# Mutations in a nanobody directed at an ATP-grasp protein

The site on this Streptomyces MvdC/MvdD family ATP-grasp protein posed a problem of mixed chemistry. A helix, a strand and nearby loops placed hydrophobic side chains among acids and arginines, so a binder had to cover nonpolar surface while accommodating both charges. All structures and outcomes here are model predictions, untested by experiment.

Target sequence: MARTVLVVTALEDVTADWVIAALNERGVTVVRVDPADVGPRLSFGFRIGADAPAWSGLLRTESRDVELGEVGAVYHRRPTPFRDRFARLPRQQRDFAAVEARHGLGGVLNDLRSAVYVNRPAAVARAEFKPGQLRRFAELGLRIPATLVTNDLVAARDFAARHPSVVCKTFRGLPPGEDGRAGAIWTQRVHSDDSTTRSR

Starting nanobody: QVQLVESGGGLVQPGGSLRLSCAASGFSLRDLGMSWVRQAPGEGFEWVSSISYRGRTRDGDSAKGRFTTSRDDAKNTLYLQMSNLQPEDTGVYYCATGGPGRSAKGYFSWGQGTQVTVSS

In silico complex, binder last:
Amino acid sequence: MARTVLVVTALEDVTADWVIAALNERGVTVVRVDPADVGPRLSFGFRIGADAPAWSGLLRTESRDVELGEVGAVYHRRPTPFRDRFARLPRQQRDFAAVEARHGLGGVLNDLRSAVYVNRPAAVARAEFKPGQLRRFAELGLRIPATLVTNDLVAARDFAARHPSVVCKTFRGLPPGEDGRAGAIWTQRVHSDDSTTRSR
Amino acid sequence: QVQLVESGGGLVQPGGSLRLSCAASGFSLRDLGMSWVRQAPGEGFEWVSSISYRGRTRDGDSAKGRFTTSRDDAKNTLYLQMSNLQPEDTGVYYCATGGPGRSAKGYFSWGQGTQVTVSS
């Protein structure tokens, strides 16, 4: 079915170049990404909900886009730490943005159920990341709210337009002065008594 | 099959310019780092410059300020624009797959080379 290989590594990686050259020779579709490029060079809109109990959506890079459903394998190497992406921010803001990117973008990319993972860091605490928890709950038949993980304002507006009310509960008060490209989680409001208020 | 073919070399006077090309066939350059390497007569290989899969370049000491590396993934081609050439730039220029480095250990596919000769 899907034959795209997602190669997760830093901008310069000779071993990755070797592997990608071999895959390209075999006609295998490759998308190479450093998740630390989150922001202008890397945007995403990942969604999950009761009707689709697996993460789906689009990862957009400068060179090409990939649908998560098309990813058959993930080859993990040595991506740039998220802290280095945000190194020009004051330390508290840097640490905050790095954690949010790791849990959002990182959490989804480490939870692709139809993909074979190669060199995945041992015991990546996917149970510690909210995207993996949501997917696991949905697989067990538990009701989860419709959820979007994105750093793209257009995707967020589209999600808000399709749902009666939404909250952004994520990434802790979206970093001021940062372009918001670290990502956020948008979810359908599900509070029973306190959620009689509607937006829209 | 899998090939890298350099072209654009030739004889040029000191101070002149040349544009080298490296066409790949049998595989795609997409998502690969690429490098230019040269070998002067009787010398070992010298790293000239590298370009990441997204276009970020790094230049060796001999290339700084004079050479510009670029890529066109749609044409599956790597370029080296050389200016202000001097006799010490004479040699065979190769393109290679692989990231930046000062040794040949980081390169794993090479073209046949194109001769650049700078003389008055």

Numbering is sequential along each chain, not by an antibody scheme. All mutations were in the nanobody, and the starting design was the first lead.

## 1. D31A and L32I

The D31A/L32I mutant was predicted to bind more avidly than the starting design and became the current lead. In CDR1, Ala31 kept the backbone hydrogen bond to target Arg32 but no longer lay against it, while Ile32 covered the same target helix residues as leucine: Asp17, Ile20 and Ala21. Binder Tyr53 gained a hydrogen bond to the Arg32 backbone. Neither mutation could be credited alone.

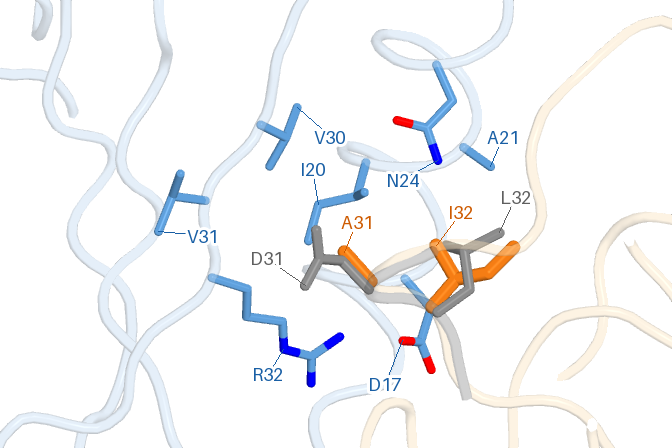
D31A and L32I near target Asp17, Ile20, Ala21 and Arg32, with old side chains gray, new ones orange and target residues blue. The close-ups each come from a single predicted structure, whose polar contacts are dashed; some don't hold up in repeat predictions, and the text doesn't count them.

## 2. A31Y and P100M

With A31Y and P100M, the binder was expected to bind worse. Tyr31 reached beyond target Ile20 to the Val30–Arg32 strand and hydrogen-bonded to Ser63. In CDR3, Met100 exchanged proline's contact with target Glu12 for one with Val14. The broader footprint did not explain the decline, and both mutations were dropped.

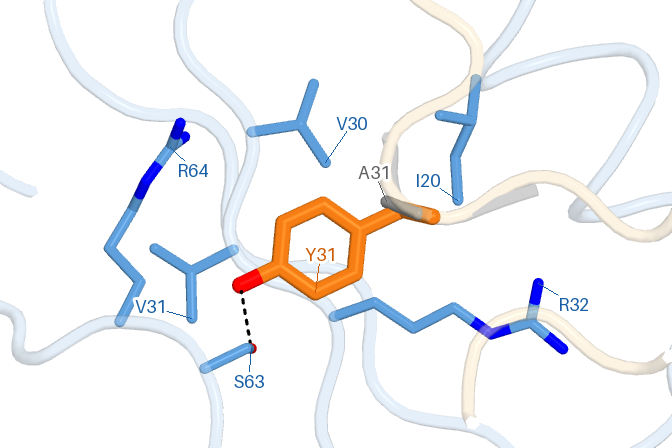
A31Y near target Ile20, Val30, Arg32 and Ser63.

## 3. S52E

For S52E, predicted binding fell sharply. Ser52 in CDR2 had rested against target Leu11, and the mutant could not be placed reliably. A longer, charged side chain probably suited that hydrophobic neighbor poorly.

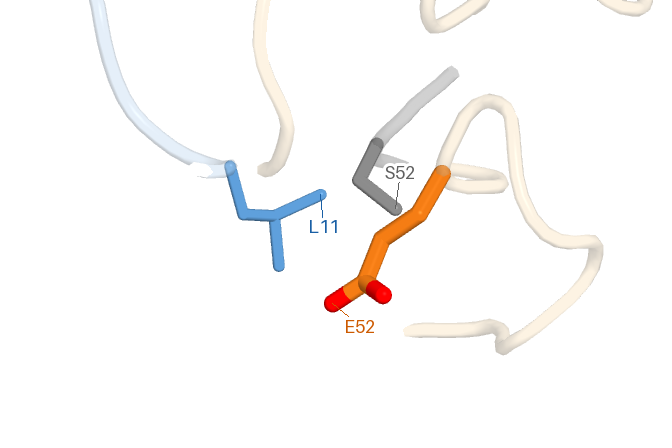
S52E beside target Leu11.

## 4. S28T and Y53N

The S28T/Y53N variant was judged far worse than the current lead in modelled binding, and its position on the target was uncertain. Ser28 in CDR1 had made a backbone hydrogen bond to target Asn24, and Tyr53 in CDR2 had spanned target Leu11 and Arg32. Asparagine offered much less surface than the ring, although threonine may also have contributed.

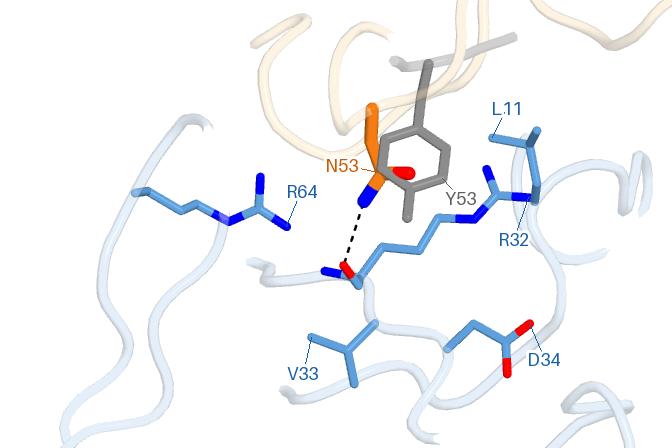
Y53N near target Leu11 and Arg32.

## 5. Y53L and G99S

The binder with Y53L and G99S was predicted to underperform the current lead by a wide margin. No dependable complex emerged. Leucine kept position 53 hydrophobic but lacked the flat ring that had lain against target Leu11 and Arg32. Serine added a side chain in CDR3 where glycine had skimmed target Val14 and Asp17. Either could have been responsible.

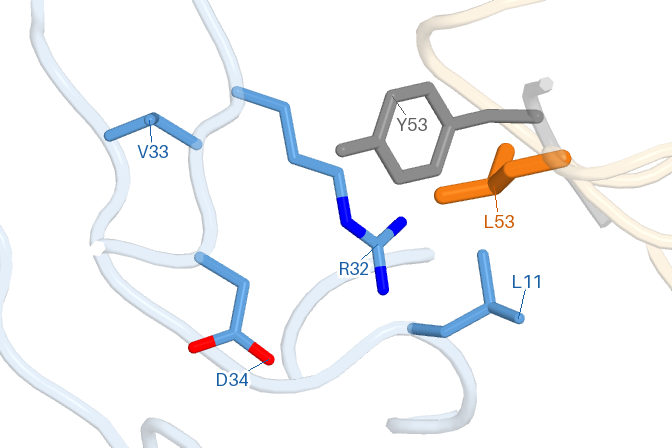
Y53L near target Leu11 and Arg32.

## 6. G33Y and F108L

Adding G33Y and F108L was expected to make binding much weaker, and the binding mode was unresolved. The backbone of Gly33 in CDR1 had hydrogen-bonded to target Asp17, an approach that a bulky tyrosine might obstruct. Leucine also replaced the CDR3 ring that had covered target Asp17, Trp18 and Ala21.

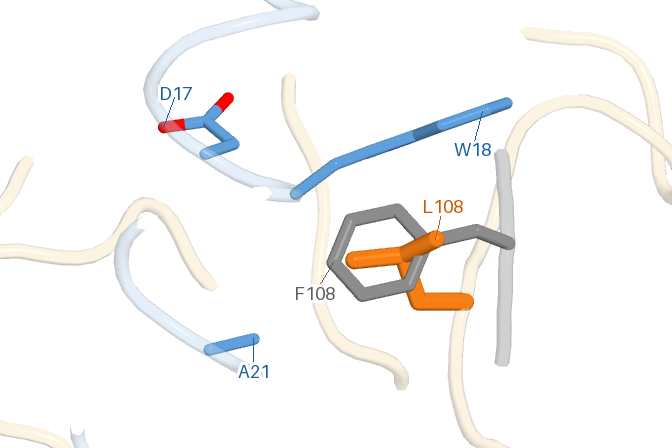
F108L near target Asp17, Trp18 and Ala21.

## 7. P100Y

The P100Y mutant was predicted to bind more avidly and became the current lead. Pro100 in CDR3 had contacted only target Glu12. Tyrosine retained that contact, extended to Val14 and Asp17, and hydrogen-bonded to Asp17. A ring with a polar tip plausibly suited this partly hydrophobic, partly acidic patch, where methionine could offer no comparable hydrogen bond.

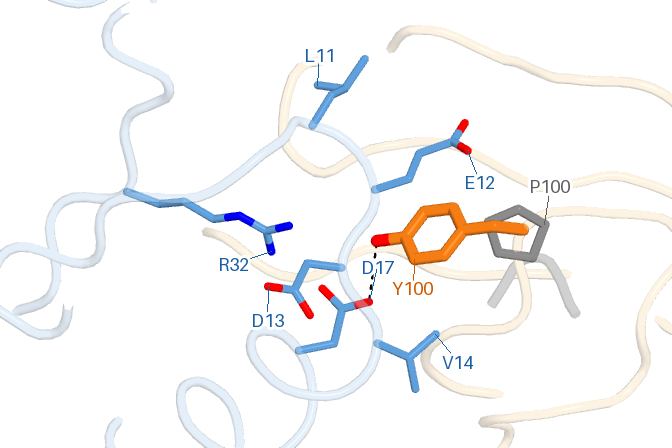
P100Y near target Glu12, Val14 and Asp17.

## 8. F27Y and Y53F

With F27Y and Y53F, binding was expected to be worse. Tyr27 in CDR1 added target Asn24 to the existing Glu25 contact, while Phe53 still touched target Leu11 and Arg32. The contacts did not account for the loss, though it was milder than in the earlier candidates that removed the ring at 53.

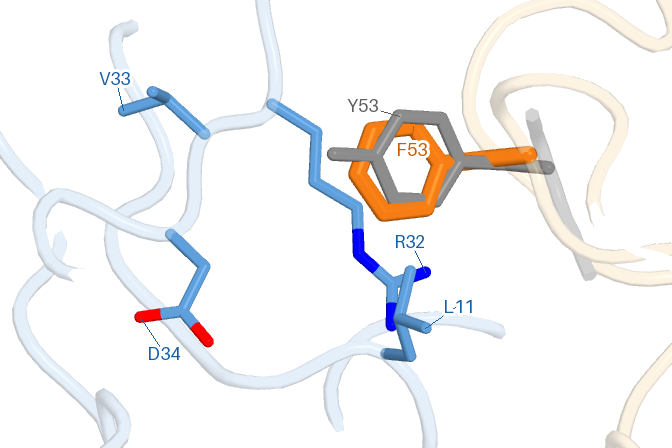
Y53F near target Leu11 and Arg32.

## 9. Y53E and F108K

For Y53E with F108K, computed binding dropped steeply, and no arrangement was trustworthy. Charged chains replaced two rings, one against target Leu11 and Arg32, the other along the target helix from Val14 to Ala21. Although salt bridges to Arg32 and Asp17 were conceivable, lost nonpolar contact may have mattered more.

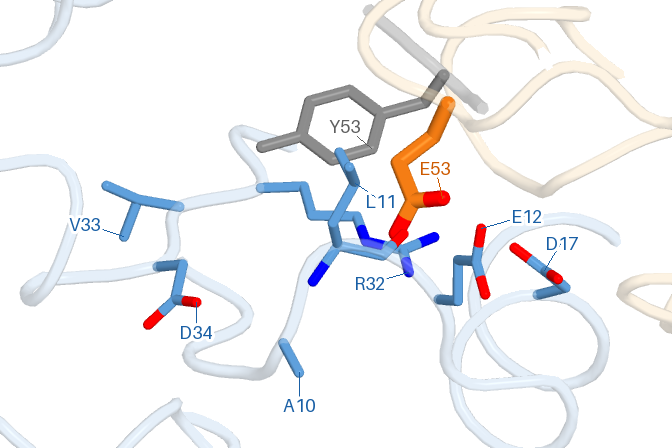
Y53E, laid onto the earlier design's pose, near target Leu11, Asp17 and Arg32.

## 10. L29Y and F108H

The L29Y/F108H variant was judged far worse in predicted binding and could not be positioned with confidence. Leu29 in CDR1 had only brushed target Asn24, so tyrosine may have disturbed the loop itself. Histidine put a more polar ring where phenylalanine had met target Val14, Trp18 and Ala21.

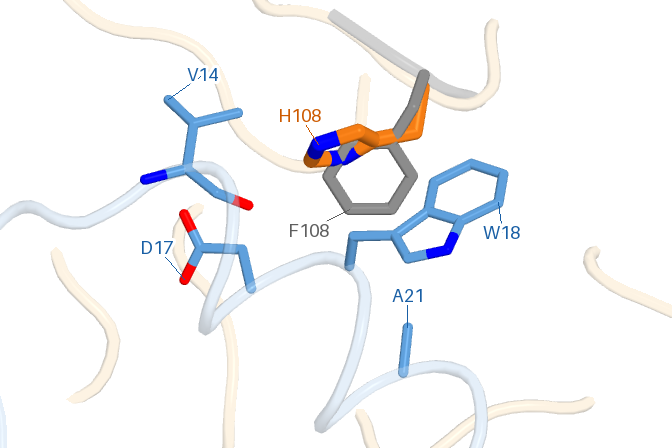
F108H, laid onto the earlier design's pose, near target Val14, Asp17, Trp18 and Ala21.

## 11. A31L and F108P

The binder with A31L and F108P was predicted to outbind the current lead, and replaced it. Leu31 traded target Ile20 for Val30 and Arg32, keeping its backbone hydrogen bond. Pro108 touched only target Trp18, but binder Thr97 and Gly99 gained backbone hydrogen bonds to Trp18 and Asp17, respectively. Binder Tyr100 lost its contacts with Val14 and Asp17. Proline may have let CDR3 settle differently against the helix, although its effect was not isolated.

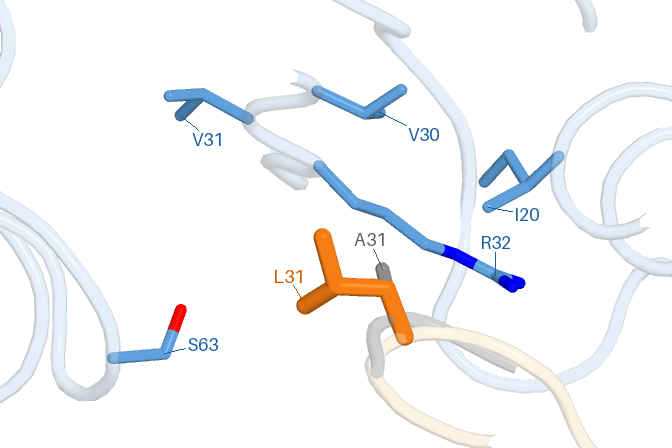
A31L near target Ile20, Val30 and Arg32.

## 12. I32V and G33I

Adding I32V and G33I was expected to weaken binding greatly, and the model found no convincing complex. Valine shortened the CDR1 side chain covering target Asp17, Ile20 and Ala21. Isoleucine, like tyrosine earlier, may have crowded the backbone contact between position 33 and Asp17.

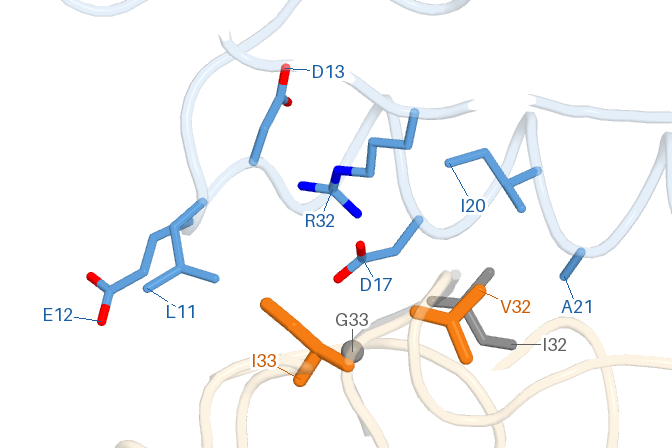
I32V and G33I near target Asp17, Ile20 and Ala21.

## 13. R30D and L31G

The R30D/L31G mutant was predicted to bind less avidly than the current lead. In CDR1, Arg30 had sat near the like-charged target Arg64, and aspartate formed a salt bridge there instead. Gly31 kept the backbone hydrogen bond but gave up side-chain contact with target Val30 and Arg32. That loss, or a floppier loop, may have outweighed the new charge pair.

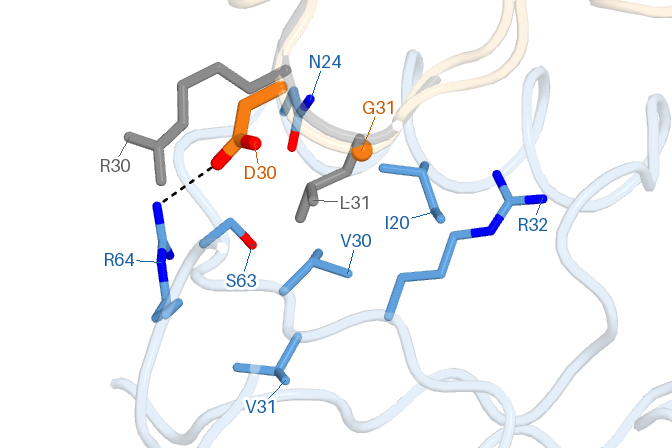
R30D and L31G near target Val30, Arg32 and Arg64.

## 14. G106F and P108I

With G106F and P108I in CDR3, binding was expected to be worse. Gly106 had only grazed target Trp18. Both new side chains reached target Val14, Ile108 still touched Trp18, and binder Tyr100 regained its hydrogen bond to target Asp17. However, the backbone hydrogen bonds of binder Thr97 and Gly99 disappeared, suggesting that the added bulk shifted the loop.

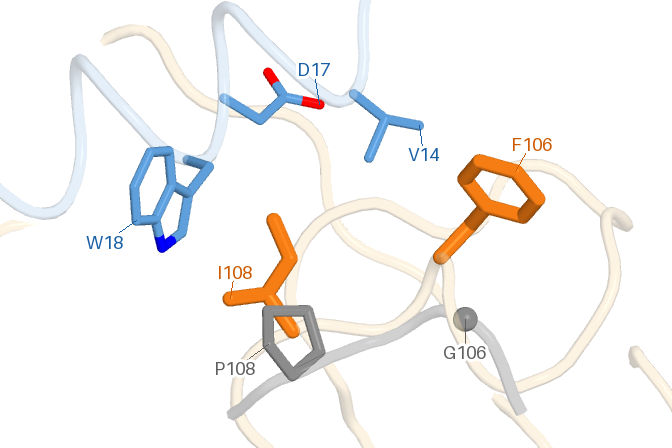
G106F and P108I near target Val14, Asp17 and Trp18.

## 15. G26Y and S28N

For G26Y with S28N in CDR1, predicted binding deteriorated markedly. Gly26 had lightly touched target Glu25, whereas tyrosine found no stable partner. Asn28 kept the backbone hydrogen bond to target Asn24 but lost serine's close fit against it. Binder Val2 left Glu25, and the Thr97 and Gly99 hydrogen bonds were again lost, hinting at a wider shift.

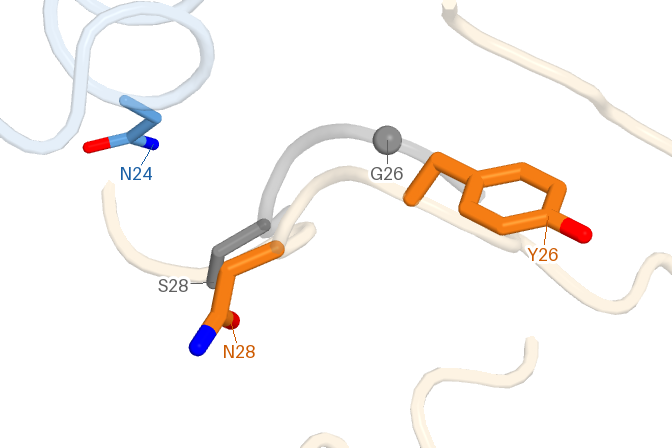
G26Y and S28N near target Asn24.

## 16. S52E

The S52E variant, now made on the current lead, was judged far worse in modelled binding. Glu52 still touched target Leu11, but neighboring binder Arg56 and Arg58 lost close contact with Leu11 and Glu12, respectively. Glutamate may have crowded CDR2 and been repelled by target Glu12, consistent with its earlier result.

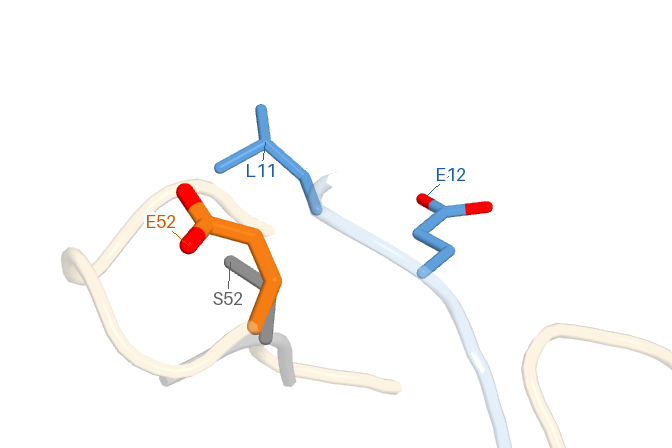
S52E near target Leu11 and Glu12.

## What the predictions favor

Candidate 11 was the best design overall, carrying D31L, L32I, P100Y and F108P relative to the start. It was predicted to bind far better than the starting nanobody, with a confidently modelled interface.

Final nanobody: QVQLVESGGGLVQPGGSLRLSCAASGFSLRLIGMSWVRQAPGEGFEWVSSISYRGRTRDGDSAKGRFTTSRDDAKNTLYLQMSNLQPEDTGVYYCATGGYGRSAKGYPSWGQGTQVTVSS

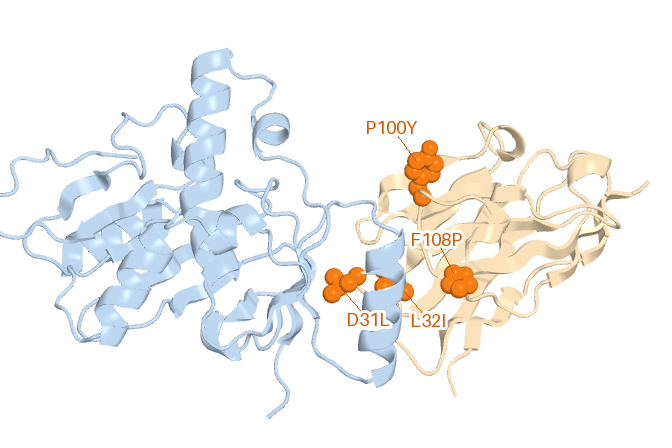
The final complex, with the target pale blue, the binder pale orange and side chains that differ from the start as orange spheres.

Along the target helix, the predictions favored close backbone approach: binder Ser28 and Arg30 to Asn24, Gly33 and Gly99 to Asp17, and Thr97 to Trp18. Aliphatic side chains suited the adjacent surface, with binder Leu31 against target Val30 and Arg32, Ile32 against Ile20 and Ala21, and compact Pro108 against Trp18. Tyrosine was preferred at 53, across target Leu11 and Arg32, and at 100, beside Glu12. Binder Arg54, Arg56 and Arg58 formed salt bridges with target Glu12, Asp37 and Glu62, but were never varied.

The clearest change to avoid was glutamate in place of the small Ser52. On weaker evidence from paired mutations, the predictions also disfavored bulk at 26 or 33, loss of the ring at 53, and polar or charged residues at 108.